An antibody against the acidic edge of a DUF2188 domain

Let me start with one phenylalanine. It sits near the end of the target's last strand, an oily ring in a stretch crowded with glutamates and aspartates. Any antibody that lands here has to satisfy both the ring and the acid around it.

The target is a DUF2188 domain-containing protein from Alkalibacterium putridalgicola, and our binder is an antibody Fv, one heavy-chain and one light-chain variable domain. Nothing here was measured: structures and binding effects alike are computed predictions.

Target sequence: MTPADNNRGNYFEKRAGTDDARYHVVTGEDARWEVKKEGEREAIFETNDKDEAIEEASKRAEEAETKVIVHGQDGQIEDQIEFDQ

Starting antibody: VH: EVQLVESGGGLVQPGGSLRLSCVASGLLSDYVAFSWVRQAPGKGLEWVSAIDIRRDITYYSDSVKGRFTISRDSSMNTLYLQMDSLRVEDTAVYFCARHLYKLKKKKKGPIYNMQYWGQGTLVTVSS VL: QSVVTQPPSVSAAPGQKVTISCSGGSFNIGSSYVSWYQQLPGTAPKLLIYDNNQRASGIPDRFSGSKSGTSATLDITGLQTGDEADYYCGTNVDSSGSWVFGGGTKLTVL

Predicted complex (target, then binder):
Amino acid sequence: MTPADNNRGNYFEKRAGTDDARYHVVTGEDARWEVKKEGEREAIFETNDKDEAIEEASKRAEEAETKVIVHGQDGQIEDQIEFDQ
Amino acid sequence: EVQLVESGGGLVQPGGSLRLSCVASGLLSDYVAFSWVRQAPGKGLEWVSAIDIRRDITYYSDSVKGRFTISRDSSMNTLYLQMDSLRVEDTAVYFCARHLYKLKKKKKGPIYNMQYWGQGTLVTVSS
Amino acid sequence: QSVVTQPPSVSAAPGQKVTISCSGGSFNIGSSYVSWYQQLPGTAPKLLIYDNNQRASGIPDRFSGSKSGTSATLDITGLQTGDEADYYCGTNVDSSGSWVFGGGTKLTVL
Repeated sequence: MTPADNNRGNYFEKRAGTDDARYHVVTGEDARWEVKKEGEREAIFETNDKDEAIEEASKRAEEAETKVIVHGQDGQIEDQIEFDQ
Repeated sequence: EVQLVESGGGLVQPGGSLRLSCVASGLLSDYVAFSWVRQAPGKGLEWVSAIDIRRDITYYSDSVKGRFTISRDSSMNTLYLQMDSLRVEDTAVYFCARHLYKLKKKKKGPIYNMQYWGQGTLVTVSS
Repeated sequence: QSVVTQPPSVSAAPGQKVTISCSGGSFNIGSSYVSWYQQLPGTAPKLLIYDNNQRASGIPDRFSGSKSGTSATLDITGLQTGDEADYYCGTNVDSSGSWVFGGGTKLTVL
């Protein structure tokens, strides 16, 4: 089984700078949770509370009519929240 | 990490009532939706009801409409199915399932991609 | 009878391929997405494929789905004895918000 960590960089580059750019909820350094948009280097939101990260990512994804990919602490995809056009 | 545990099944006479519970761990935001799905002994899956928490919208199969009520208690992370006017054909294992959330703006029914499932609770309706 | 139909059973030897169909109409499969579920004996269903052809997390690529017109298919290659299970397709009945599963297909690995 290939760990989802092998695909994390692919997620951020595959849709970088496109209308399809998605939001990811991932672990960052120091056991924090980050919200990152594909194609952007810096986290756009950080918190110790995964629930808060998911809510923030979802609000942004809803406005942008795109998707949130929620990762676990091991990098595997745990959930997806999608807003179709 | 996401887990669903059903409870509240049992033996009930026709015309009776039961309330099923589904305790959901890993319920992290309002961007969630759930279904109840049942399976009569030796039979296939039958969708019963769904709830979209974000939109506060409920849906029912024709077979249960008017008799069953789906609801959620957000303070307890618990999904309910109130079953009234029970019939023998309601006998089944009842599963709760959490969807991959998907909100569509175009005309189509909601899409129920049931990613996480509980192990089910048995309801027997018998005289 | 369900508004979408599946063959009641299919079988093949280990290592081979099977195709399980899910047939419906323009108001269900033709207008919506199809998902596929595996149910091993005595267990809850498990999502295999969603949105016609997207594999759920952790599902190996020997499982694949497709949709054409009012029919959908689940393909399983490299069959293993652990694949013996019931398989269900699911989709919208119509635009009302009602959902339906096919009647299920029992896969036997001989």

Numbers run sequentially along each chain. That phenylalanine is the target's F83. Its strand, from E78 to F83, lies beside a helix that offers K50, D51, I54, E55, S58 and E62. In the starting model, the long heavy-chain CDR-H3 runs along the strand: Y101 and L103 pair with it backbone to backbone, while R98, K102 and K105 form salt bridges with D79, E82 and E65. Heavy-chain CDR-H1 leans on the helix, and the light chain touches the strand's near end. Each round makes one swap in the best design so far.

1. We begin in the middle of CDR-H3, with the heavy-chain swap L103R. L103 pairs through its backbone with the target's E82 and D84, and its side chain rests on F83. By the model's reckoning, the L103R variant is a much weaker binder than the best design so far, so L103 stays. The model gives no trustworthy placement for R103, so there are no new contacts to read. A plausible reason is that a long charged side chain is a poor replacement for an oily one beside F83.

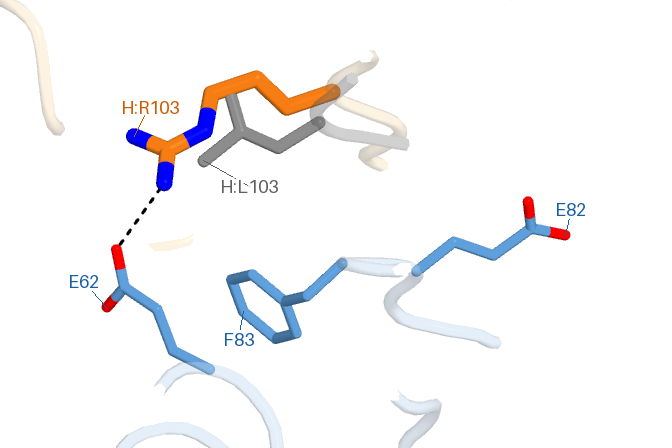
Heavy-chain L103R beside the target's E62, E82 and F83, with the old side chain in gray, the new one in orange and the target's residues in blue. In every panel, a dashed line is a polar contact in that particular model; the description keeps to bonds found in a majority of the models.

2. Next, further along the same loop, comes heavy-chain N113S. N113 has no steady contact with the target. As a result of N113S, predicted affinity decreases, by a plain margin, and the starting antibody remains the best design so far. The variant's pose is too uncertain to interpret. With no contact to lose, the interface doesn't explain this result.

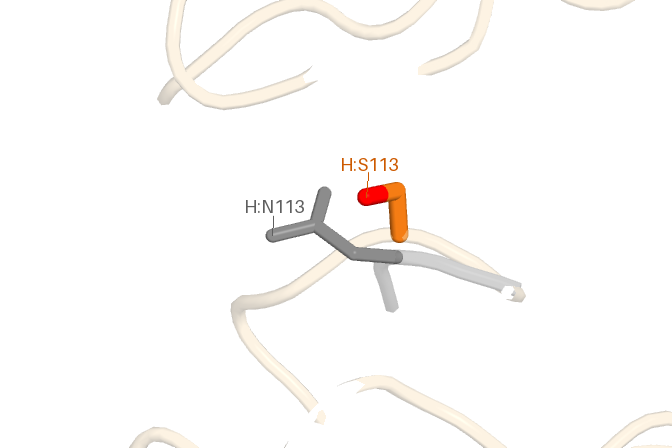
Heavy-chain N113S, with the variant laid onto the earlier design's pose and no target residue close enough to be drawn.

3. Now the light chain, with D51V in CDR-L2. D51 sits close to the target's E82, and both are negative. D51V likely makes the binder, relative to the best design so far, a much looser one, and D51 is kept. V51 has no dependable pose. Simple charge reasoning would expect relief from removing an acid here, so the listed contacts leave this result unexplained.

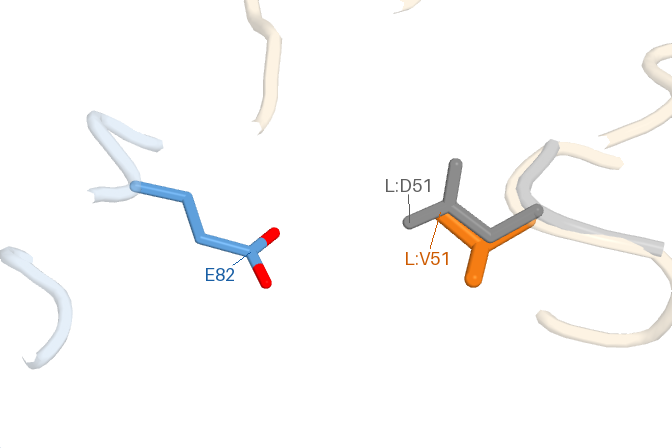
Light-chain D51V near the target's E82, with the variant laid onto the earlier design's pose.

4. Back to CDR-H3, near its far end, for heavy-chain Y116I. Y116 uses its side chain to hydrogen-bond the backbone of the target's E78. Predicted affinity following Y116I, with the best design so far as reference, decreases sharply, and the swap is dropped. The model can't place I116 with confidence. Still, isoleucine has no polar group in its side chain, so it can't make that hydrogen bond, which probably contributes.

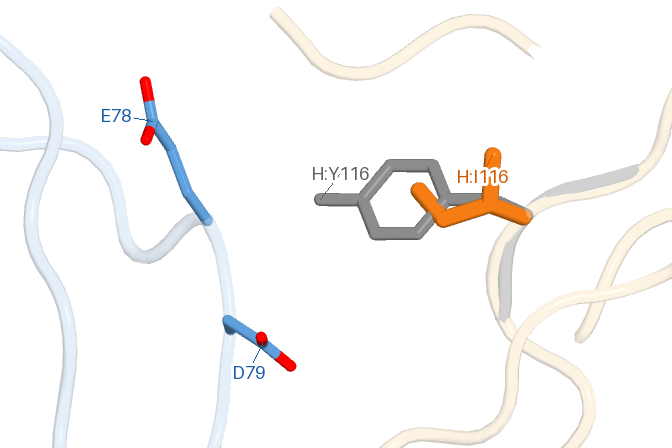
Heavy-chain Y116I near the target's E78 and D79, with the variant laid onto the earlier design's pose.

5. This round tries heavy-chain K106L, at the end of the lysine run in CDR-H3. K106 only grazes the target's Q85. Summary for K106L: a predicted setback of plain size, and K106 remains. The new side chain's position is unreliable. Losing a positive charge near an acidic strand may matter, but so slight a contact makes that a tentative reading.

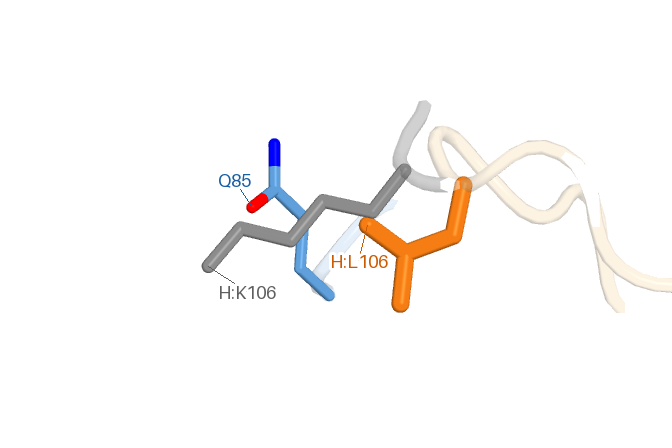
Heavy-chain K106L near the target's Q85.

6. We move to CDR-H1 and heavy-chain Y31H. Y31 lies between helix and strand, packed against the target's E55, S58, I81 and F83, with a hydrogen bond to E62. By the model's reckoning, the Y31H variant is a far weaker binder than the best design so far, which stands unchanged. No firm pose emerges for H31. Histidine keeps an aromatic ring, but a smaller one without tyrosine's hydroxyl, so it may fill this place less well.

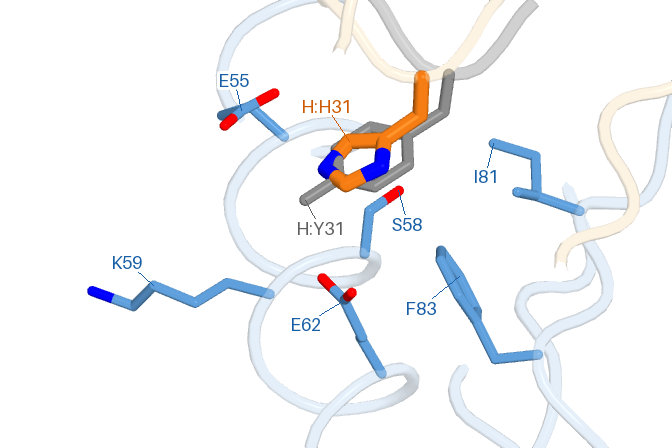
Heavy-chain Y31H among the target's E55, S58, K59, E62, I81 and F83.

7. We return to light-chain position 51, this time with D51S. The old residue is the same aspartate, close to the target's E82. As a result of D51S, predicted affinity decreases by a large margin, and the aspartate stays again. S51 can't be placed reliably. Serine is small and polar where valine was oily, yet both swaps cost a great deal, so something about this aspartate seems to matter that its contacts don't reveal.

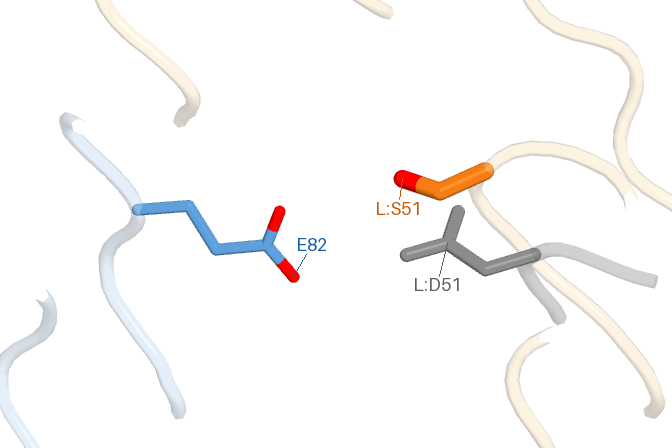
Light-chain D51S near the target's E82.

8. Here the swap is heavy-chain L100P, early in CDR-H3. L100 makes only slight contact with the target's D79 and Q80. L100P likely makes the binder, relative to the best design so far, much looser, and it isn't carried forward. The model offers no settled pose. Proline stiffens a backbone, and the neighboring Y101 depends on backbone pairing with the strand, so a disturbed loop is a reasonable suspicion.

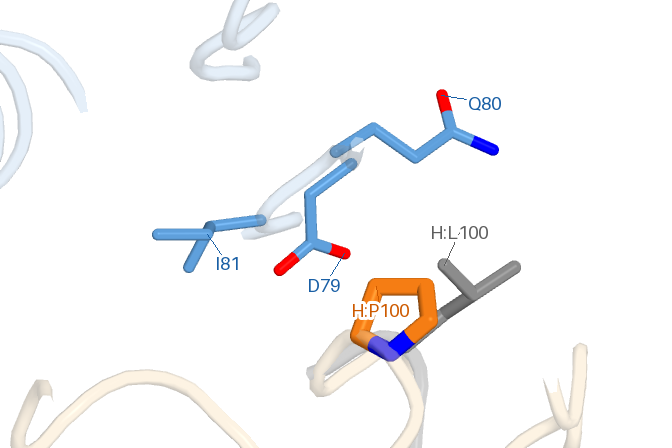
Heavy-chain L100P near the target's D79, Q80 and I81.

9. Position 31 comes up again, as heavy-chain Y31N. The tyrosine still packs on the target's E55, S58, I81 and F83 and hydrogen-bonds E62. Predicted affinity following Y31N, with the best design so far as reference, decreases plainly, and Y31 is retained. N31 has no dependable placement. Asparagine is polar but small and has no ring, so it probably can't cover the same surface.

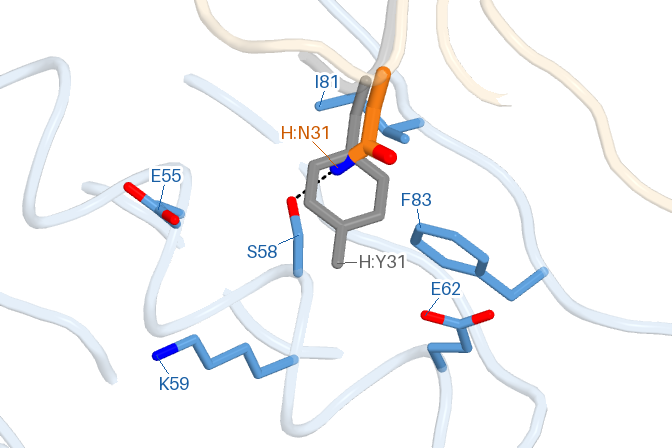
Heavy-chain Y31N among the target's E55, S58, K59, E62, I81 and F83.

10. Two residues earlier in CDR-H1, we try heavy-chain S29H. S29 just brushes the target's I54 and E55. Summary for S29H: a large predicted improvement, and it becomes the best design so far. H29 packs on I54, E55 and I81 and hydrogen-bonds D79. Nearby, L27 and L100 now pack on D79, and D30's backbone hydrogen-bonds E55. The likely reason is size and polarity together: histidine's ring reaches oily and acidic neighbors that serine hardly meets.

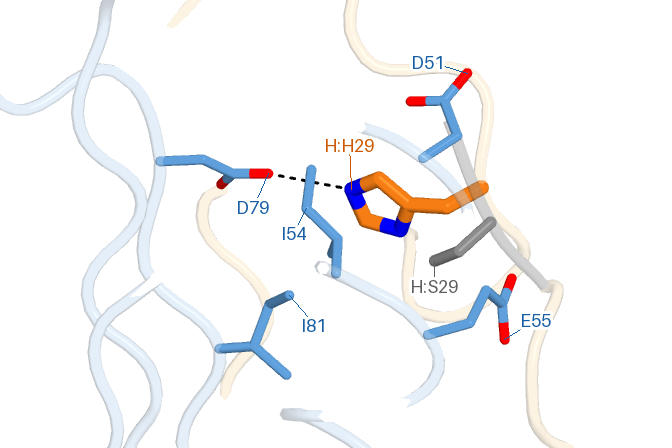
Heavy-chain S29H near the target's D51, I54, E55, D79 and I81.

11. With H29 in place, we test heavy-chain Y31I. Y31 still packs on the target's E55, S58, I81 and F83, though its hydrogen bond to E62 no longer appears. By the model's reckoning, the Y31I variant is a far weaker binder than the best design so far, so the tyrosine holds its place. I31's pose isn't reliable. Isoleucine is oily but lacks the large ring and the hydroxyl, and neither histidine nor asparagine supplied both.

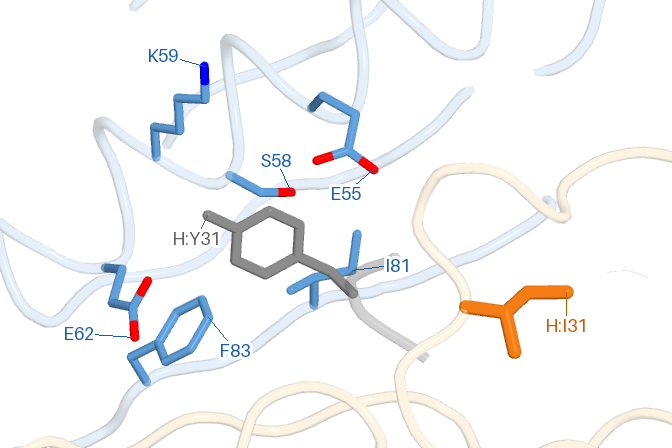
Heavy-chain Y31I among the target's E55, S58, K59, E62, I81 and F83, with the variant laid onto the earlier design's pose.

12. Next door is heavy-chain L28R. In the current model, L28 meets the target through a backbone hydrogen bond to D51. As a result of L28R, predicted affinity holds, and with no gain the leucine stays. R28 keeps the same backbone bond. Elsewhere, K104 loses its salt bridge with D84 while K105 gains backbone pairing with that residue. Perhaps the side chain matters little here because the backbone makes the contact.

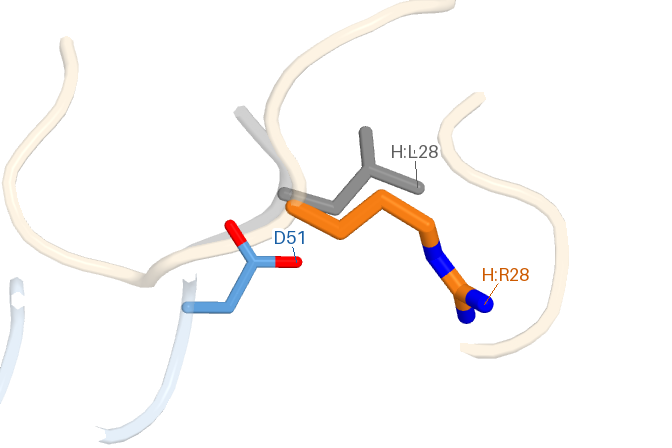
Heavy-chain L28R near the target's D51.

13. Back to position 29, with heavy-chain H29N. H29 packs on the target's I54, E55 and I81 and hydrogen-bonds D79. H29N likely makes the binder, relative to the best design so far, plainly looser, and H29 remains. N29 still packs on I54, but the other contacts are gone. Asparagine is polar like histidine but smaller and without a ring, which may be why it reaches less.

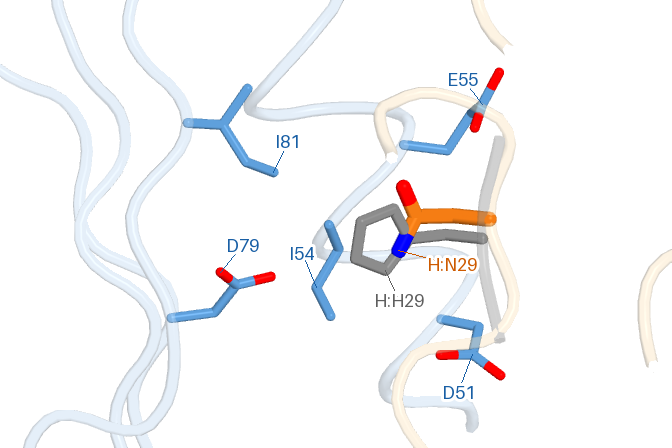
Heavy-chain H29N near the target's D51, I54, E55, D79 and I81.

14. In the lysine run, the swap is heavy-chain K105S. K105 packs on the target's E65 and forms a salt bridge with it. Predicted affinity following K105S, with the best design so far as reference, decreases by a plain margin, and K105 stays. S105 only skims D84, and neighboring K104 loses both its packing and its salt bridge there. Serine is short and uncharged, so it can't replace the attraction to E65.

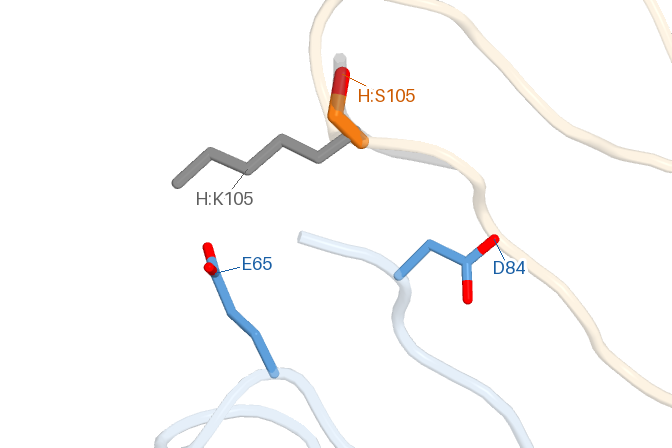
Heavy-chain K105S near the target's E65 and D84.

15. One residue back, we try heavy-chain K104L. K104 packs on the target's D84 and forms a salt bridge with it. Summary for K104L: a neutral change, as predicted, so the lysine is kept. L104 still packs on D84 without the salt bridge, and light-chain Y50 now packs on Q80. Retained packing may offset the lost charge.

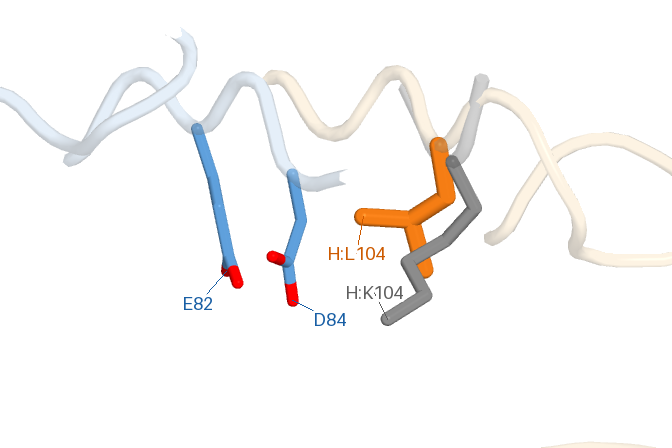
Heavy-chain K104L near the target's E82 and D84.

16. Near the end of CDR-H3 comes heavy-chain Q115F. Q115 has no steady contact with the target. By the model's reckoning, the Q115F variant is a stronger binder than the best design so far, by a plain margin, and it takes over that title. F115 makes only light contact with I77 and E78. An oily ring near I77 may help a little, but such thin contact doesn't fully explain the gain.

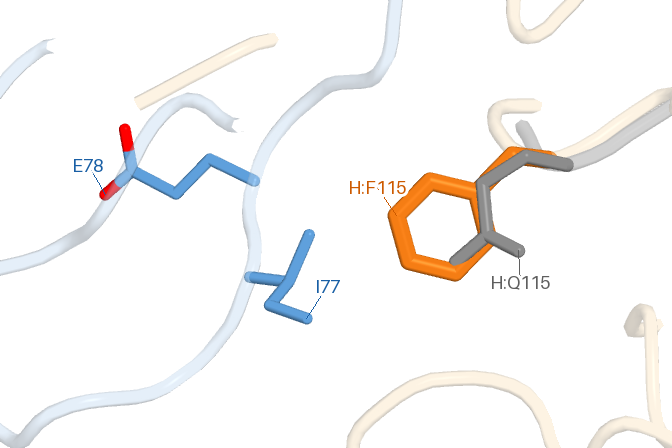
Heavy-chain Q115F near the target's I77 and E78.

17. At the start of CDR-H3, the swap is heavy-chain R98Y. R98 forms a salt bridge with the target's D79. As a result of R98Y, predicted affinity decreases by a large margin, and R98 stays. Y98 does hydrogen-bond and pack on D79, and K104 picks up a salt bridge with E82, but L27 loses its packing on E78. The likely cost is the positive charge, which tyrosine lacks.

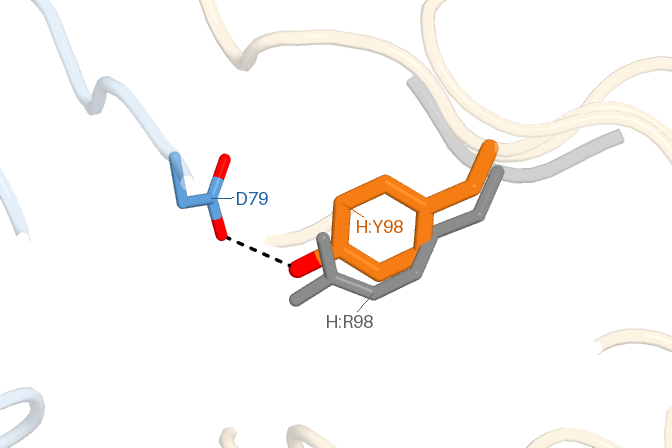
Heavy-chain R98Y near the target's D79.

18. We come back to position 103 with heavy-chain L103I. L103 pairs through its backbone with the target's E82 and D84 and packs on F83. L103I likely makes the binder, relative to the best design so far, neither tighter nor looser, and L103 is kept. I103 retains the backbone pairing, though its packing on F83 is no longer evident, and light-chain S57 gains a hydrogen bond to Q76. Isoleucine is oily like leucine and similar in size, which probably makes it an easy substitute.

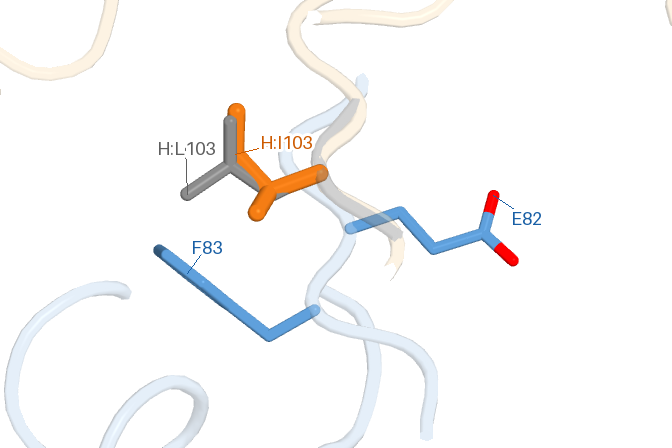
Heavy-chain L103I near the target's E82 and F83.

So the overall best design is the starting antibody with two heavy-chain swaps, S29H and Q115F. It is predicted to bind far better than the start, and its modelled interface is a confident one.

Final antibody: VH: EVQLVESGGGLVQPGGSLRLSCVASGLLHDYVAFSWVRQAPGKGLEWVSAIDIRRDITYYSDSVKGRFTISRDSSMNTLYLQMDSLRVEDTAVYFCARHLYKLKKKKKGPIYNMFYWGQGTLVTVSS VL: QSVVTQPPSVSAAPGQKVTISCSGGSFNIGSSYVSWYQQLPGTAPKLLIYDNNQRASGIPDRFSGSKSGTSATLDITGLQTGDEADYYCGTNVDSSGSWVFGGGTKLTVL

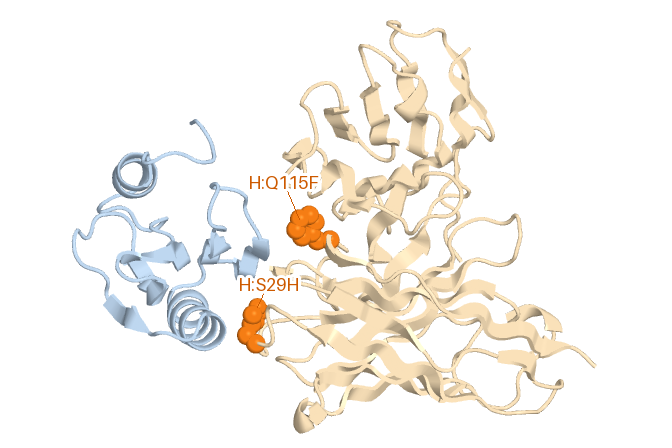
The whole final complex, with the target in pale blue, the binder in pale orange and the side chains that differ from the start as orange spheres.

What does this target want from a binder? The predictions favor a CDR-H3 laid along the acidic strand, with positive charge where the acids are. R98 opposite D79 and K105 opposite E65 both lose out when replaced by uncharged residues. K104 is more forgiving, since leucine serves about as well. R54 and K102 also form salt bridges, with E62 and E82, but no round tests them.

Between helix and strand, the predictions favor broad side chains that combine a ring with a polar group. At heavy-chain 31, tyrosine outranks histidine, asparagine and isoleucine. At 29, histidine outranks serine and asparagine. Beside F83, position 103 accepts leucine or isoleucine but not arginine, so positive charge isn't welcome everywhere. Y116 is worth keeping for its hydrogen bond to E78's backbone, and phenylalanine at 115 is favored over glutamine, on the evidence of one swap.

As for what to avoid, the predictions disfavor proline at heavy-chain 100, and they disfavor disturbing N113, K106 or light-chain D51, even though the contacts there explain little. Position 28 tolerates leucine or arginine. The broad lesson is to match the acids with well-placed positive charge, keep something oily by F83, and fill the groove beside the helix with a polar ring.